Editing an antibody Fv against ribosomal protein bS20

The target was small ribosomal subunit protein bS20 from Cyanobacteriota: MANNNSAKKRIQIAERNRIQNRTYKSAMRTLMKRCFEACGAYSEKPSEDAKKDIQNSMNDAFSKIDKAVKTGVLHRNTGANQKSRLTSVVKKTIEPVVK

The starting Fv, numbered sequentially along each chain, was: VH: QVELVQSGAEVKKPGESLKISCKGSGYTFIAYYIGWVRQAPGKGLEWMGIIDPLNSDTRYSPSFQGQVTISADKSISTAYLQWSSLKASDTAMYYCARRNPFSDDEVSGYWGQGTLVTVSS VL: DIALTQPASVSGSPGQSITISCTGTSSDVGALDDVSWYQQHPGKAPKLMIYEAKERPSGVSNRFSGSKSGNTASLTISGLQAEDEADYYCSSEDYKKNTTVFGGGTKLTVL

Backbone model:
Amino acid sequence: MANNNSAKKRIQIAERNRIQNRTYKSAMRTLMKRCFEACGAYSEKPSEDAKKDIQNSMNDAFSKIDKAVKTGVLHRNTGANQKSRLTSVVKKTIEPVVK
Amino acid sequence: QVELVQSGAEVKKPGESLKISCKGSGYTFIAYYIGWVRQAPGKGLEWMGIIDPLNSDTRYSPSFQGQVTISADKSISTAYLQWSSLKASDTAMYYCARRNPFSDDEVSGYWGQGTLVTVSS
Amino acid sequence: DIALTQPASVSGSPGQSITISCTGTSSDVGALDDVSWYQQHPGKAPKLMIYEAKERPSGVSNRFSGSKSGNTASLTISGLQAEDEADYYCSSEDYKKNTTVFGGGTKLTVL
């Protein structure tokens, strides 16, 4: 067993890391929900304003992902995968129905 | 207003095929995963597998690999669970549940009402 | 394979507090912040009560709380009420197999 000071430090670090990860997850859940709701609104009533709402919410999510990668909360590959999925959902939502 | 509505109860004989459905509404269907959970009569919950409707990527519990097929038709916001040849042991309640692909913290906050499948000779 | 072990049943009187345990058979549960708890009344779909070991979804009573210590997660129900009588399941991820695992379930009886 580590000494008491070392054990106390590890407990403190673990709690801080758990809080930081949960804060990112909560913020990301909110940003993703906002973007997906904008996608739903566009699907129901397409408009240029609805499209702009999608773009704005997507940009907010990208910014959060980029910051998380920069600060080490998120691995670079995980951040890229999240962006790719978000882009694909948005693209499928606004994809024109030709003919 | 997120809602998962499953197809109705089924009474089948061993050897028959079956495809049950789970239709999502009130949200962007392709944005979230759909998982399937089995509950045999008087028994606990068993995870069967999950599908990403965006790209049809599918994963199965080892216990169910090769036993069922999970699929989705995103044009009608519907996921499916399918057997090619039912067994009496497939008698169970089957639930679909929505899962957040970016976070597992609300693993299955939205569930379908369940589909009872009864397989008897 | 990881397994999540729950007591088969627990009971309590109205107004009391009870705790339901969920113990992993491997380190996967002890290392994970993703333990969830579900309530299931007879004939109904499961309802998510706790996620990330301690977090309550919107609309879930604060009488329900979750905790984790080592490889054991716990669901505590305070101010026990008759409608709390149900089956309770814990759940976690098996990262090696990339699958979801449920505990065997605990039947809560309110006396």

All structures and binding effects here were computed, so they are plausible estimates rather than measurements.

The first step was VH Asp52→Trp, in CDR-H2, where the aspartate formed a salt bridge with target Arg85. Compared with the start, it was predicted to be severely damaging. The Fv could no longer be placed on the target with confidence. Losing the negative charge, forcing in a bulky ring, or both probably spoiled the fit around that arginine.

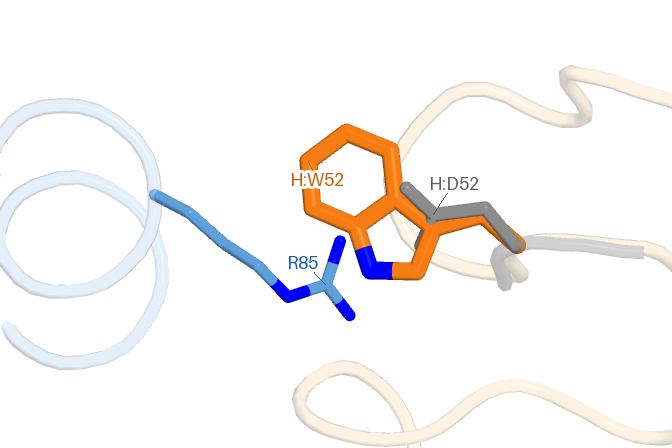
VH Asp52→Trp is laid onto the earlier pose, with the old side chain in gray, the new one in orange and target Arg85 in blue. Here and below, any dashes link polar atoms that lie close in one sampled model; a bond that most other predictions lack is treated as absent in the text.

The next step, again from the start, was VH Val107→Asp in CDR-H3. The valine had no steady partner on the target. This edit was predicted to be advantageous, and the variant became the current lead. The aspartate formed a salt bridge with target Lys33, while VH Leu54 gained contact with target Lys92. An acid presumably suited the nearby lysine better than a small aliphatic group did.

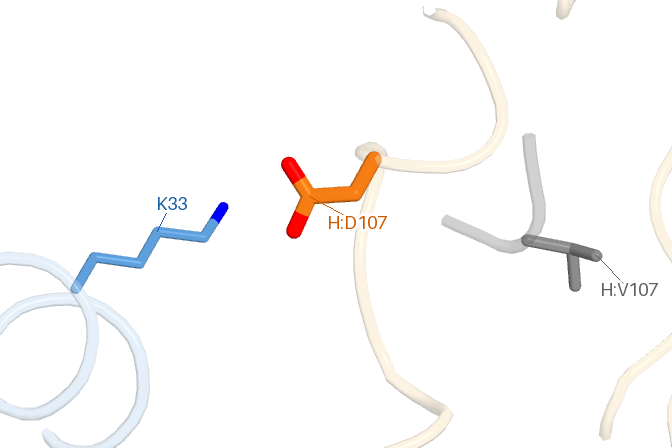
VH Val107→Asp is shown with target Lys33, the old binder laid onto the new pose.

Then came VH Asp104→Glu + VL Lys54→Thr. The CDR-H3 aspartate lay against target Arg29 in a salt bridge, and the CDR-L2 lysine sat near target Arg18. Predicted to be advantageous, the pair joined the current lead. The glutamate only grazed Arg29, the threonine made no lasting contact, and VL Glu55 gained a salt bridge with target Arg22. Relief of repulsion between positive charges may have helped, but neither edit was tried alone.

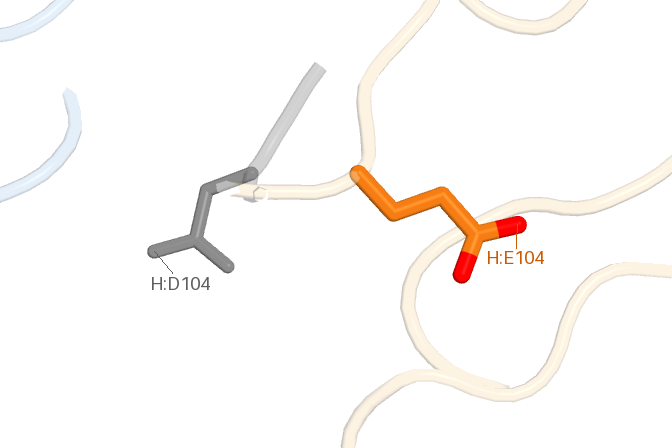
VH Asp104→Glu is shown on the new pose, with no target residue near enough to draw.

In CDR-H1, VH Thr28→Val replaced a residue that hydrogen-bonded to the backbone of target Phe36 and Gly40. It was predicted to be tolerated, with no real gain, and was not kept. The valine rested against target Cys39, so a new nonpolar contact may have offset the missing hydroxyl.

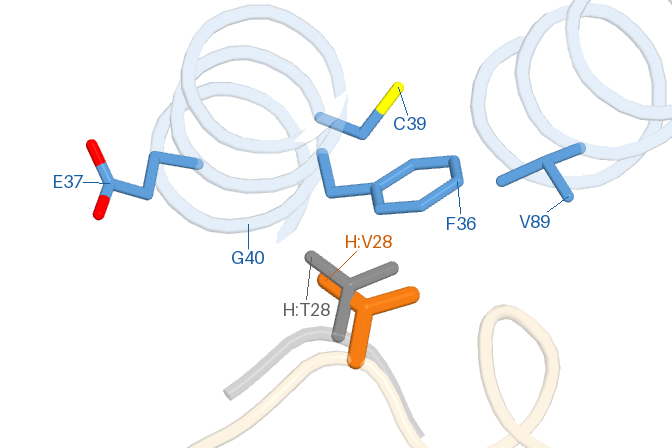
VH Thr28→Val is shown among target Phe36, Cys39, Gly40 and Val89.

In the same loop came VH Ile30→Glu. The isoleucine lay against target Val89 and Lys92, and its backbone hydrogen-bonded to target Arg85. The change was predicted to be highly damaging. Although the glutamate made a salt bridge with Lys92, the pose shifted, and VH Thr28 and VH Ala31 lost their hydrogen bonds to the target. A charge pair apparently could not replace the nonpolar packing that seated this loop.

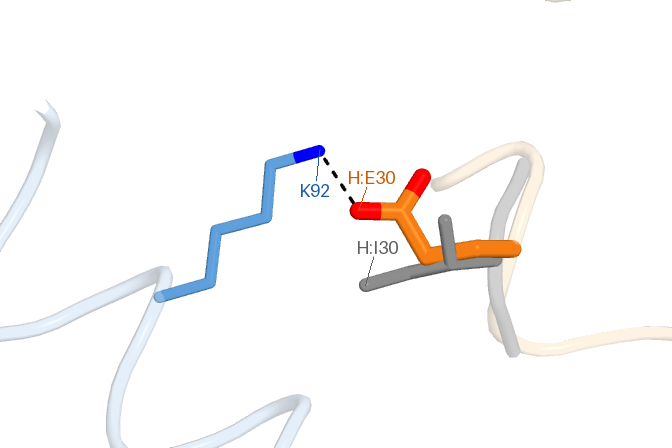
VH Ile30→Glu appears beside target Lys92, the old binder laid onto the new pose.

The following step was VH Tyr32→Arg + VH Asn100→Tyr. The CDR-H1 tyrosine leaned on target Phe36, while the CDR-H3 asparagine just brushed target Lys33. Together the edits were predicted to be severely damaging. The new tyrosine packed against target Arg29, Lys33 and Phe36, but the arginine only skimmed target Lys33, Phe36 and Arg85, and VH Ala31 lost its backbone hydrogen bond. Trading an aromatic ring for a positive charge on this basic surface was a plausible cause, though the edits were not separated.

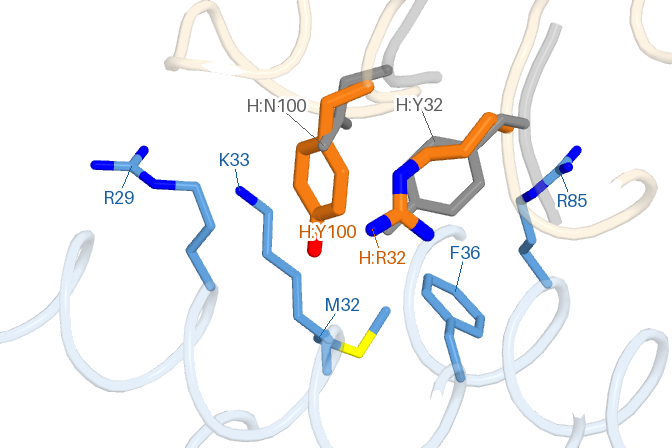
VH Tyr32→Arg + VH Asn100→Tyr is shown with target Arg29, Lys33, Phe36 and Arg85.

Next, VH Thr28→Tyr revisited the threonine that bonded to the target backbone at Phe36 and Gly40. This was predicted to be advantageous and was carried into the current lead. The tyrosine spread across target Cys39, Gly40, Ser43, Val89 and Thr93 and hydrogen-bonded to Thr93, while VH Ile30 gave up its contact with Val89. The ring probably paid off by spanning neighboring helices, where the target's glycine left it room.

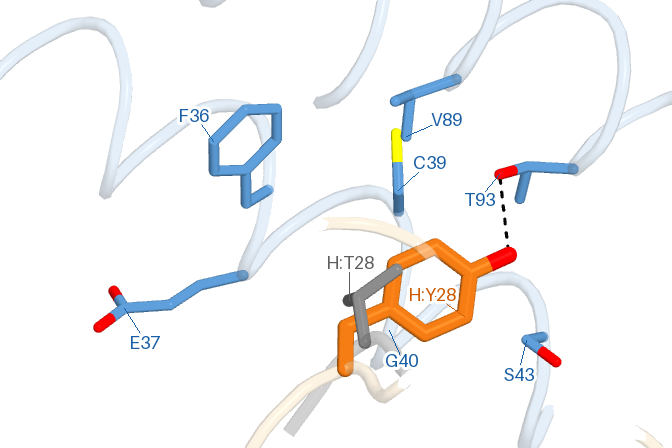
VH Thr28→Tyr is shown with target Cys39, Gly40, Ser43, Val89 and Thr93.

VH Asp107→Glu lengthened the CDR-H3 acid paired with target Lys33. The swap was predicted to be tolerated, leaving the current lead as it was. Glutamate kept the salt bridge and also lay along the lysine, which suggested that the site could accommodate an acid of either length.

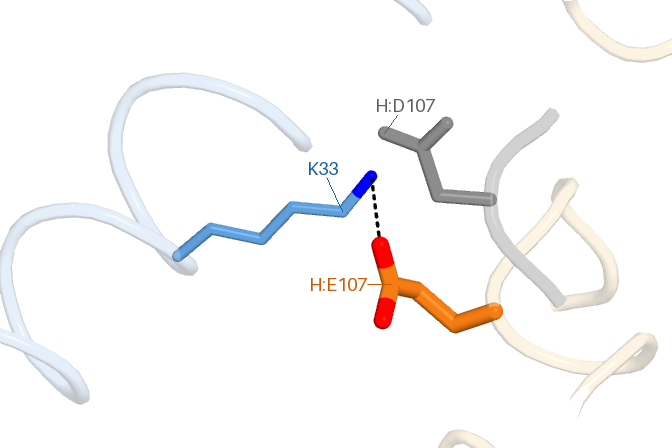
VH Asp107→Glu appears next to target Lys33.

In CDR-H2, VH Leu54→Tyr changed a side chain nestled among target Arg85, Ser88, Val89 and Lys92. The effect was predicted to be strongly damaging. Of those partners, the tyrosine retained only Lys92. Its long, flat ring probably could not settle onto the helix as the compact, branched leucine had.

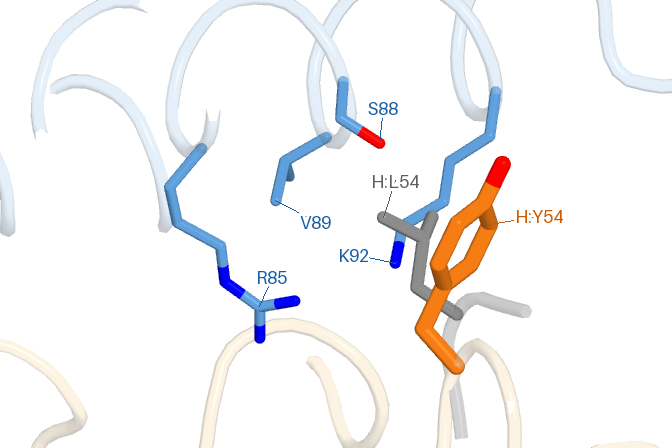
VH Leu54→Tyr is shown with target Arg85, Ser88, Val89 and Lys92.

VH Phe102→Asn replaced a CDR-H3 ring that touched target Met32, Asn81, Gln82 and Arg85. It was predicted to be tolerated but was not adopted. The asparagine reached only Gln82, and VH Leu54 lost contact with Arg85. The phenylalanine seemingly contributed less than its broad footprint implied.

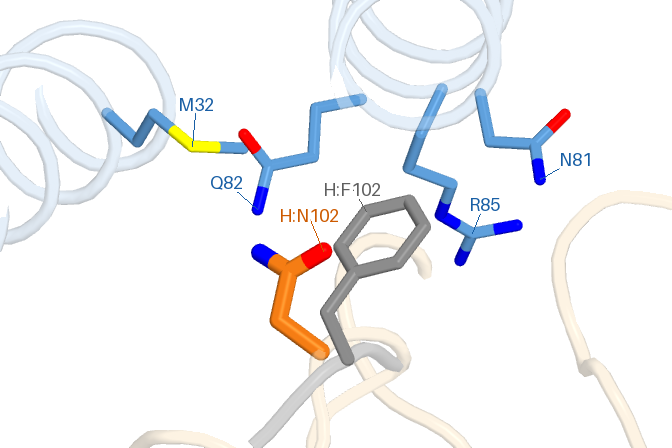
VH Phe102→Asn is shown with target Met32, Asn81, Gln82 and Arg85.

With VH Asp107→Leu, a nonpolar side chain took the place of the acid bridging to target Lys33. This step was predicted to be damaging. Leucine found no stable contact, and VH Asp105 also lost its salt bridge to that lysine. Like the original valine, an aliphatic residue seemed to offer nothing in exchange for the charge pairing.

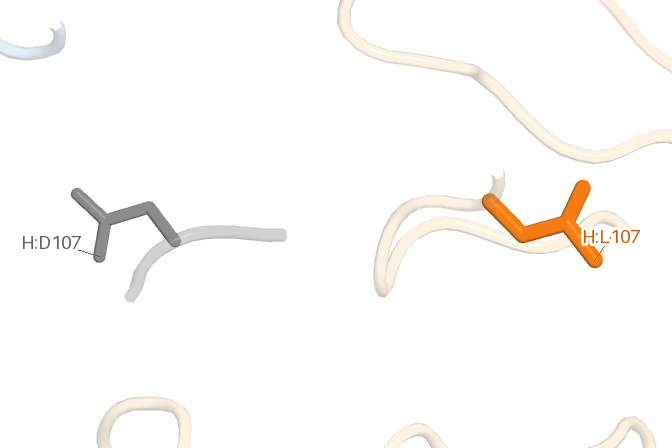
VH Asp107→Leu is shown on the new pose, with no target residue within drawing range.

VH Phe102→Ser returned to the ring lying against target Met32, Asn81, Gln82 and Arg85. Serine was predicted to be tolerated, and the current lead stood. It touched only Gln82, while VH Glu104 gained a backbone hydrogen bond to target Arg29 and VH Asp105 traded its bridge to target Lys33 for contact with Arg29. The loop may have adjusted, and again the ring looked dispensable.

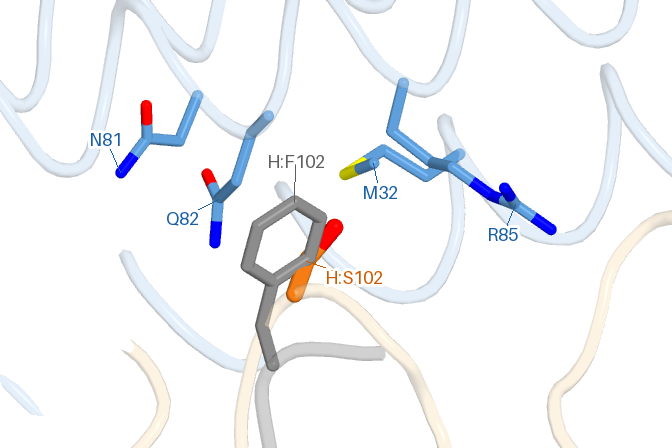
VH Phe102→Ser appears among target Met32, Asn81, Gln82 and Arg85.

Then VH Asp107→Tyr put an aromatic ring where the aspartate had paired with target Lys33. The edit was predicted to be tolerated, though it was not kept. Tyrosine had no steady target partner, and the bridge from VH Asp105 to Lys33 disappeared too. Leucine had lost the same bridges, so the contacts did not explain why tyrosine fared better. An acid here was evidently not essential.

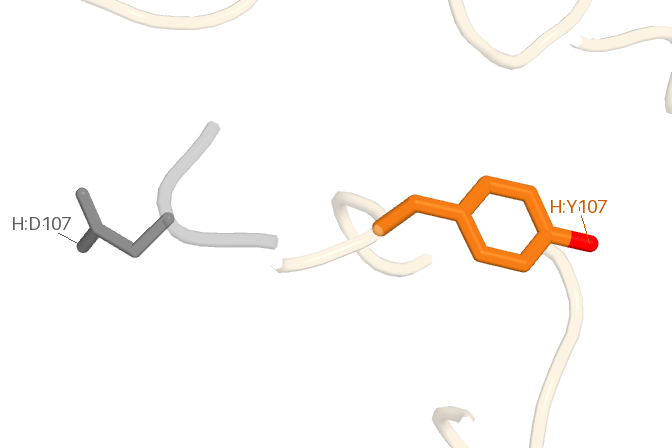
VH Asp107→Tyr is shown on the new pose, with no target residue close enough to include.

VH Tyr28→Asp exchanged the CDR-H1 ring that covered target Cys39, Gly40, Ser43, Val89 and Thr93. It was predicted to be severely damaging. No reliable arrangement of the complex emerged. A short, charged side chain probably could not span this uncharged patch and would have been costly to shield from water.

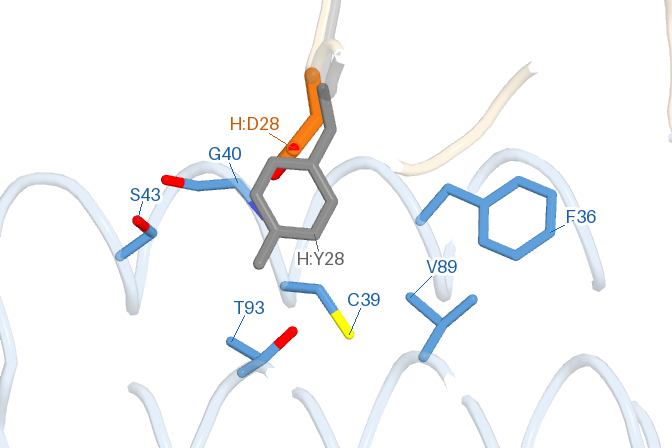
VH Tyr28→Asp is laid onto the earlier pose beside target Cys39, Gly40, Ser43, Val89 and Thr93.

Another step combined VH Ile30→Thr + VL Glu52→Gln. The isoleucine touched target Lys92 and bonded through its backbone to target Arg85, while the CDR-L2 glutamate formed a salt bridge with target Arg29. The combination was predicted to be highly damaging. The threonine only grazed target Gly40 and Ser43, whereas the glutamine still lay against Arg29 and hydrogen-bonded to it. VH Tyr28 lost its contacts with target Cys39 and Ser43 and its hydrogen bond to Thr93. An unseated CDR-H1, the lost charge pair, or both could have been responsible.

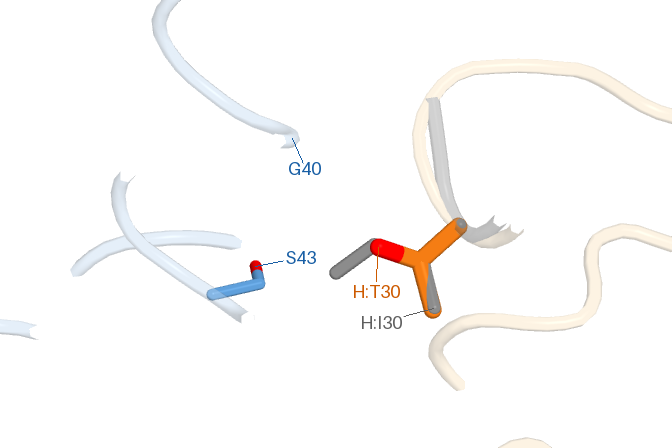
VH Ile30→Thr is shown with target Gly40 and Ser43, the old binder laid onto the new pose.

In CDR-L3, VL Glu93→Asp shortened an acid with no consistent target contact. It was predicted to be tolerated and was left out of the current lead. The aspartate likewise found no partner, so keeping the charge at this position presumably changed little.

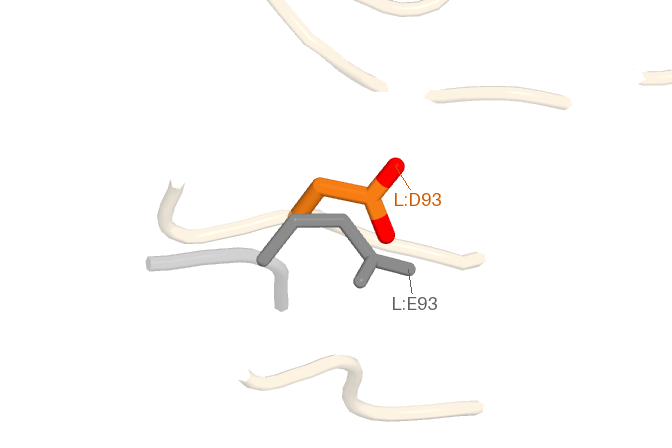
VL Glu93→Asp is shown with no target residue near enough to draw.

VH Tyr28→Ile + VH Ile30→Gln altered both the ring lying between target Cys39 and Thr93 and the isoleucine that met target Arg85 and Lys92. This pair was predicted to be severely damaging. The Fv had no dependable placement on the target. Weaker CDR-H1 packing was a likely reason, although the share of each edit remained unknown.

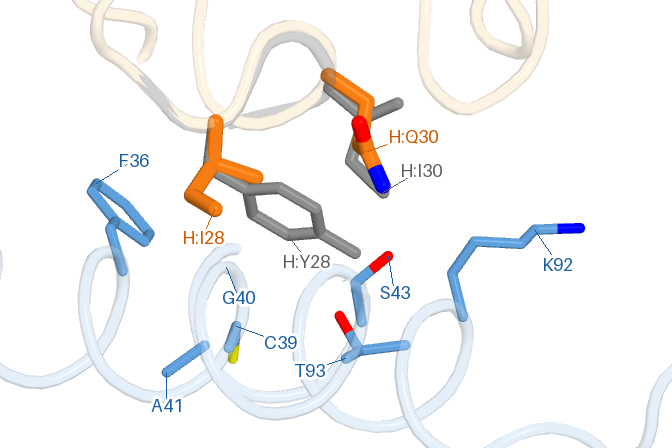
VH Tyr28→Ile + VH Ile30→Gln is laid onto the earlier pose near target Phe36, Cys39, Gly40, Ser43, Lys92 and Thr93.

The best design overall carried VH Thr28→Tyr + VH Asp104→Glu + VH Val107→Asp + VL Lys54→Thr. It had a confidently modelled interface and ranked far above the start in the predictions. Its sequence was: VH: QVELVQSGAEVKKPGESLKISCKGSGYYFIAYYIGWVRQAPGKGLEWMGIIDPLNSDTRYSPSFQGQVTISADKSISTAYLQWSSLKASDTAMYYCARRNPFSEDEDSGYWGQGTLVTVSS VL: DIALTQPASVSGSPGQSITISCTGTSSDVGALDDVSWYQQHPGKAPKLMIYEATERPSGVSNRFSGSKSGNTASLTISGLQAEDEADYYCSSEDYKKNTTVFGGGTKLTVL

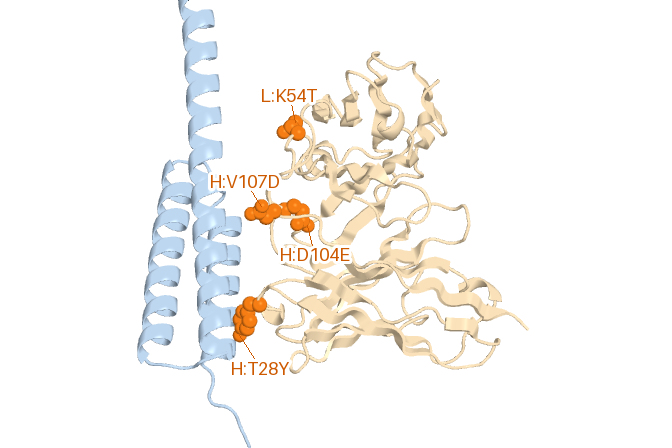
The whole complex is shown with the target in pale blue, the binder in pale orange and the side chains that differ from the start as orange spheres.

Taken together, the predictions favored a binder that laid nonpolar side chains across the target's helices and met its basic residues with acids. CDR-H1 and CDR-H2 appeared to carry the interface. The preferred residues were tyrosine at VH 28, reaching from target Cys39 to Thr93, isoleucine at VH 30 against target Lys92, aspartate at VH 52 paired with target Arg85, and leucine at VH 54 along the same helix. VH Ala31 and VH Tyr32 covered target Phe36, though neither was edited alone.

CDR-H3 was more forgiving. VH 102 accepted small polar residues, and VH 107 did well with either acid facing target Lys33, or with tyrosine, but less well with valine or leucine. The predictions argued against an acid at VH 28 or VH 30, even when a salt bridge was on offer, and against bulky aromatics at VH 52 or VH 54. Less certainly, because the evidence came from paired edits, they also favored avoiding neutral polar residues at VH 30, keeping the acid at VL 52, and leaving positive charge out of VH 32 and VL 54.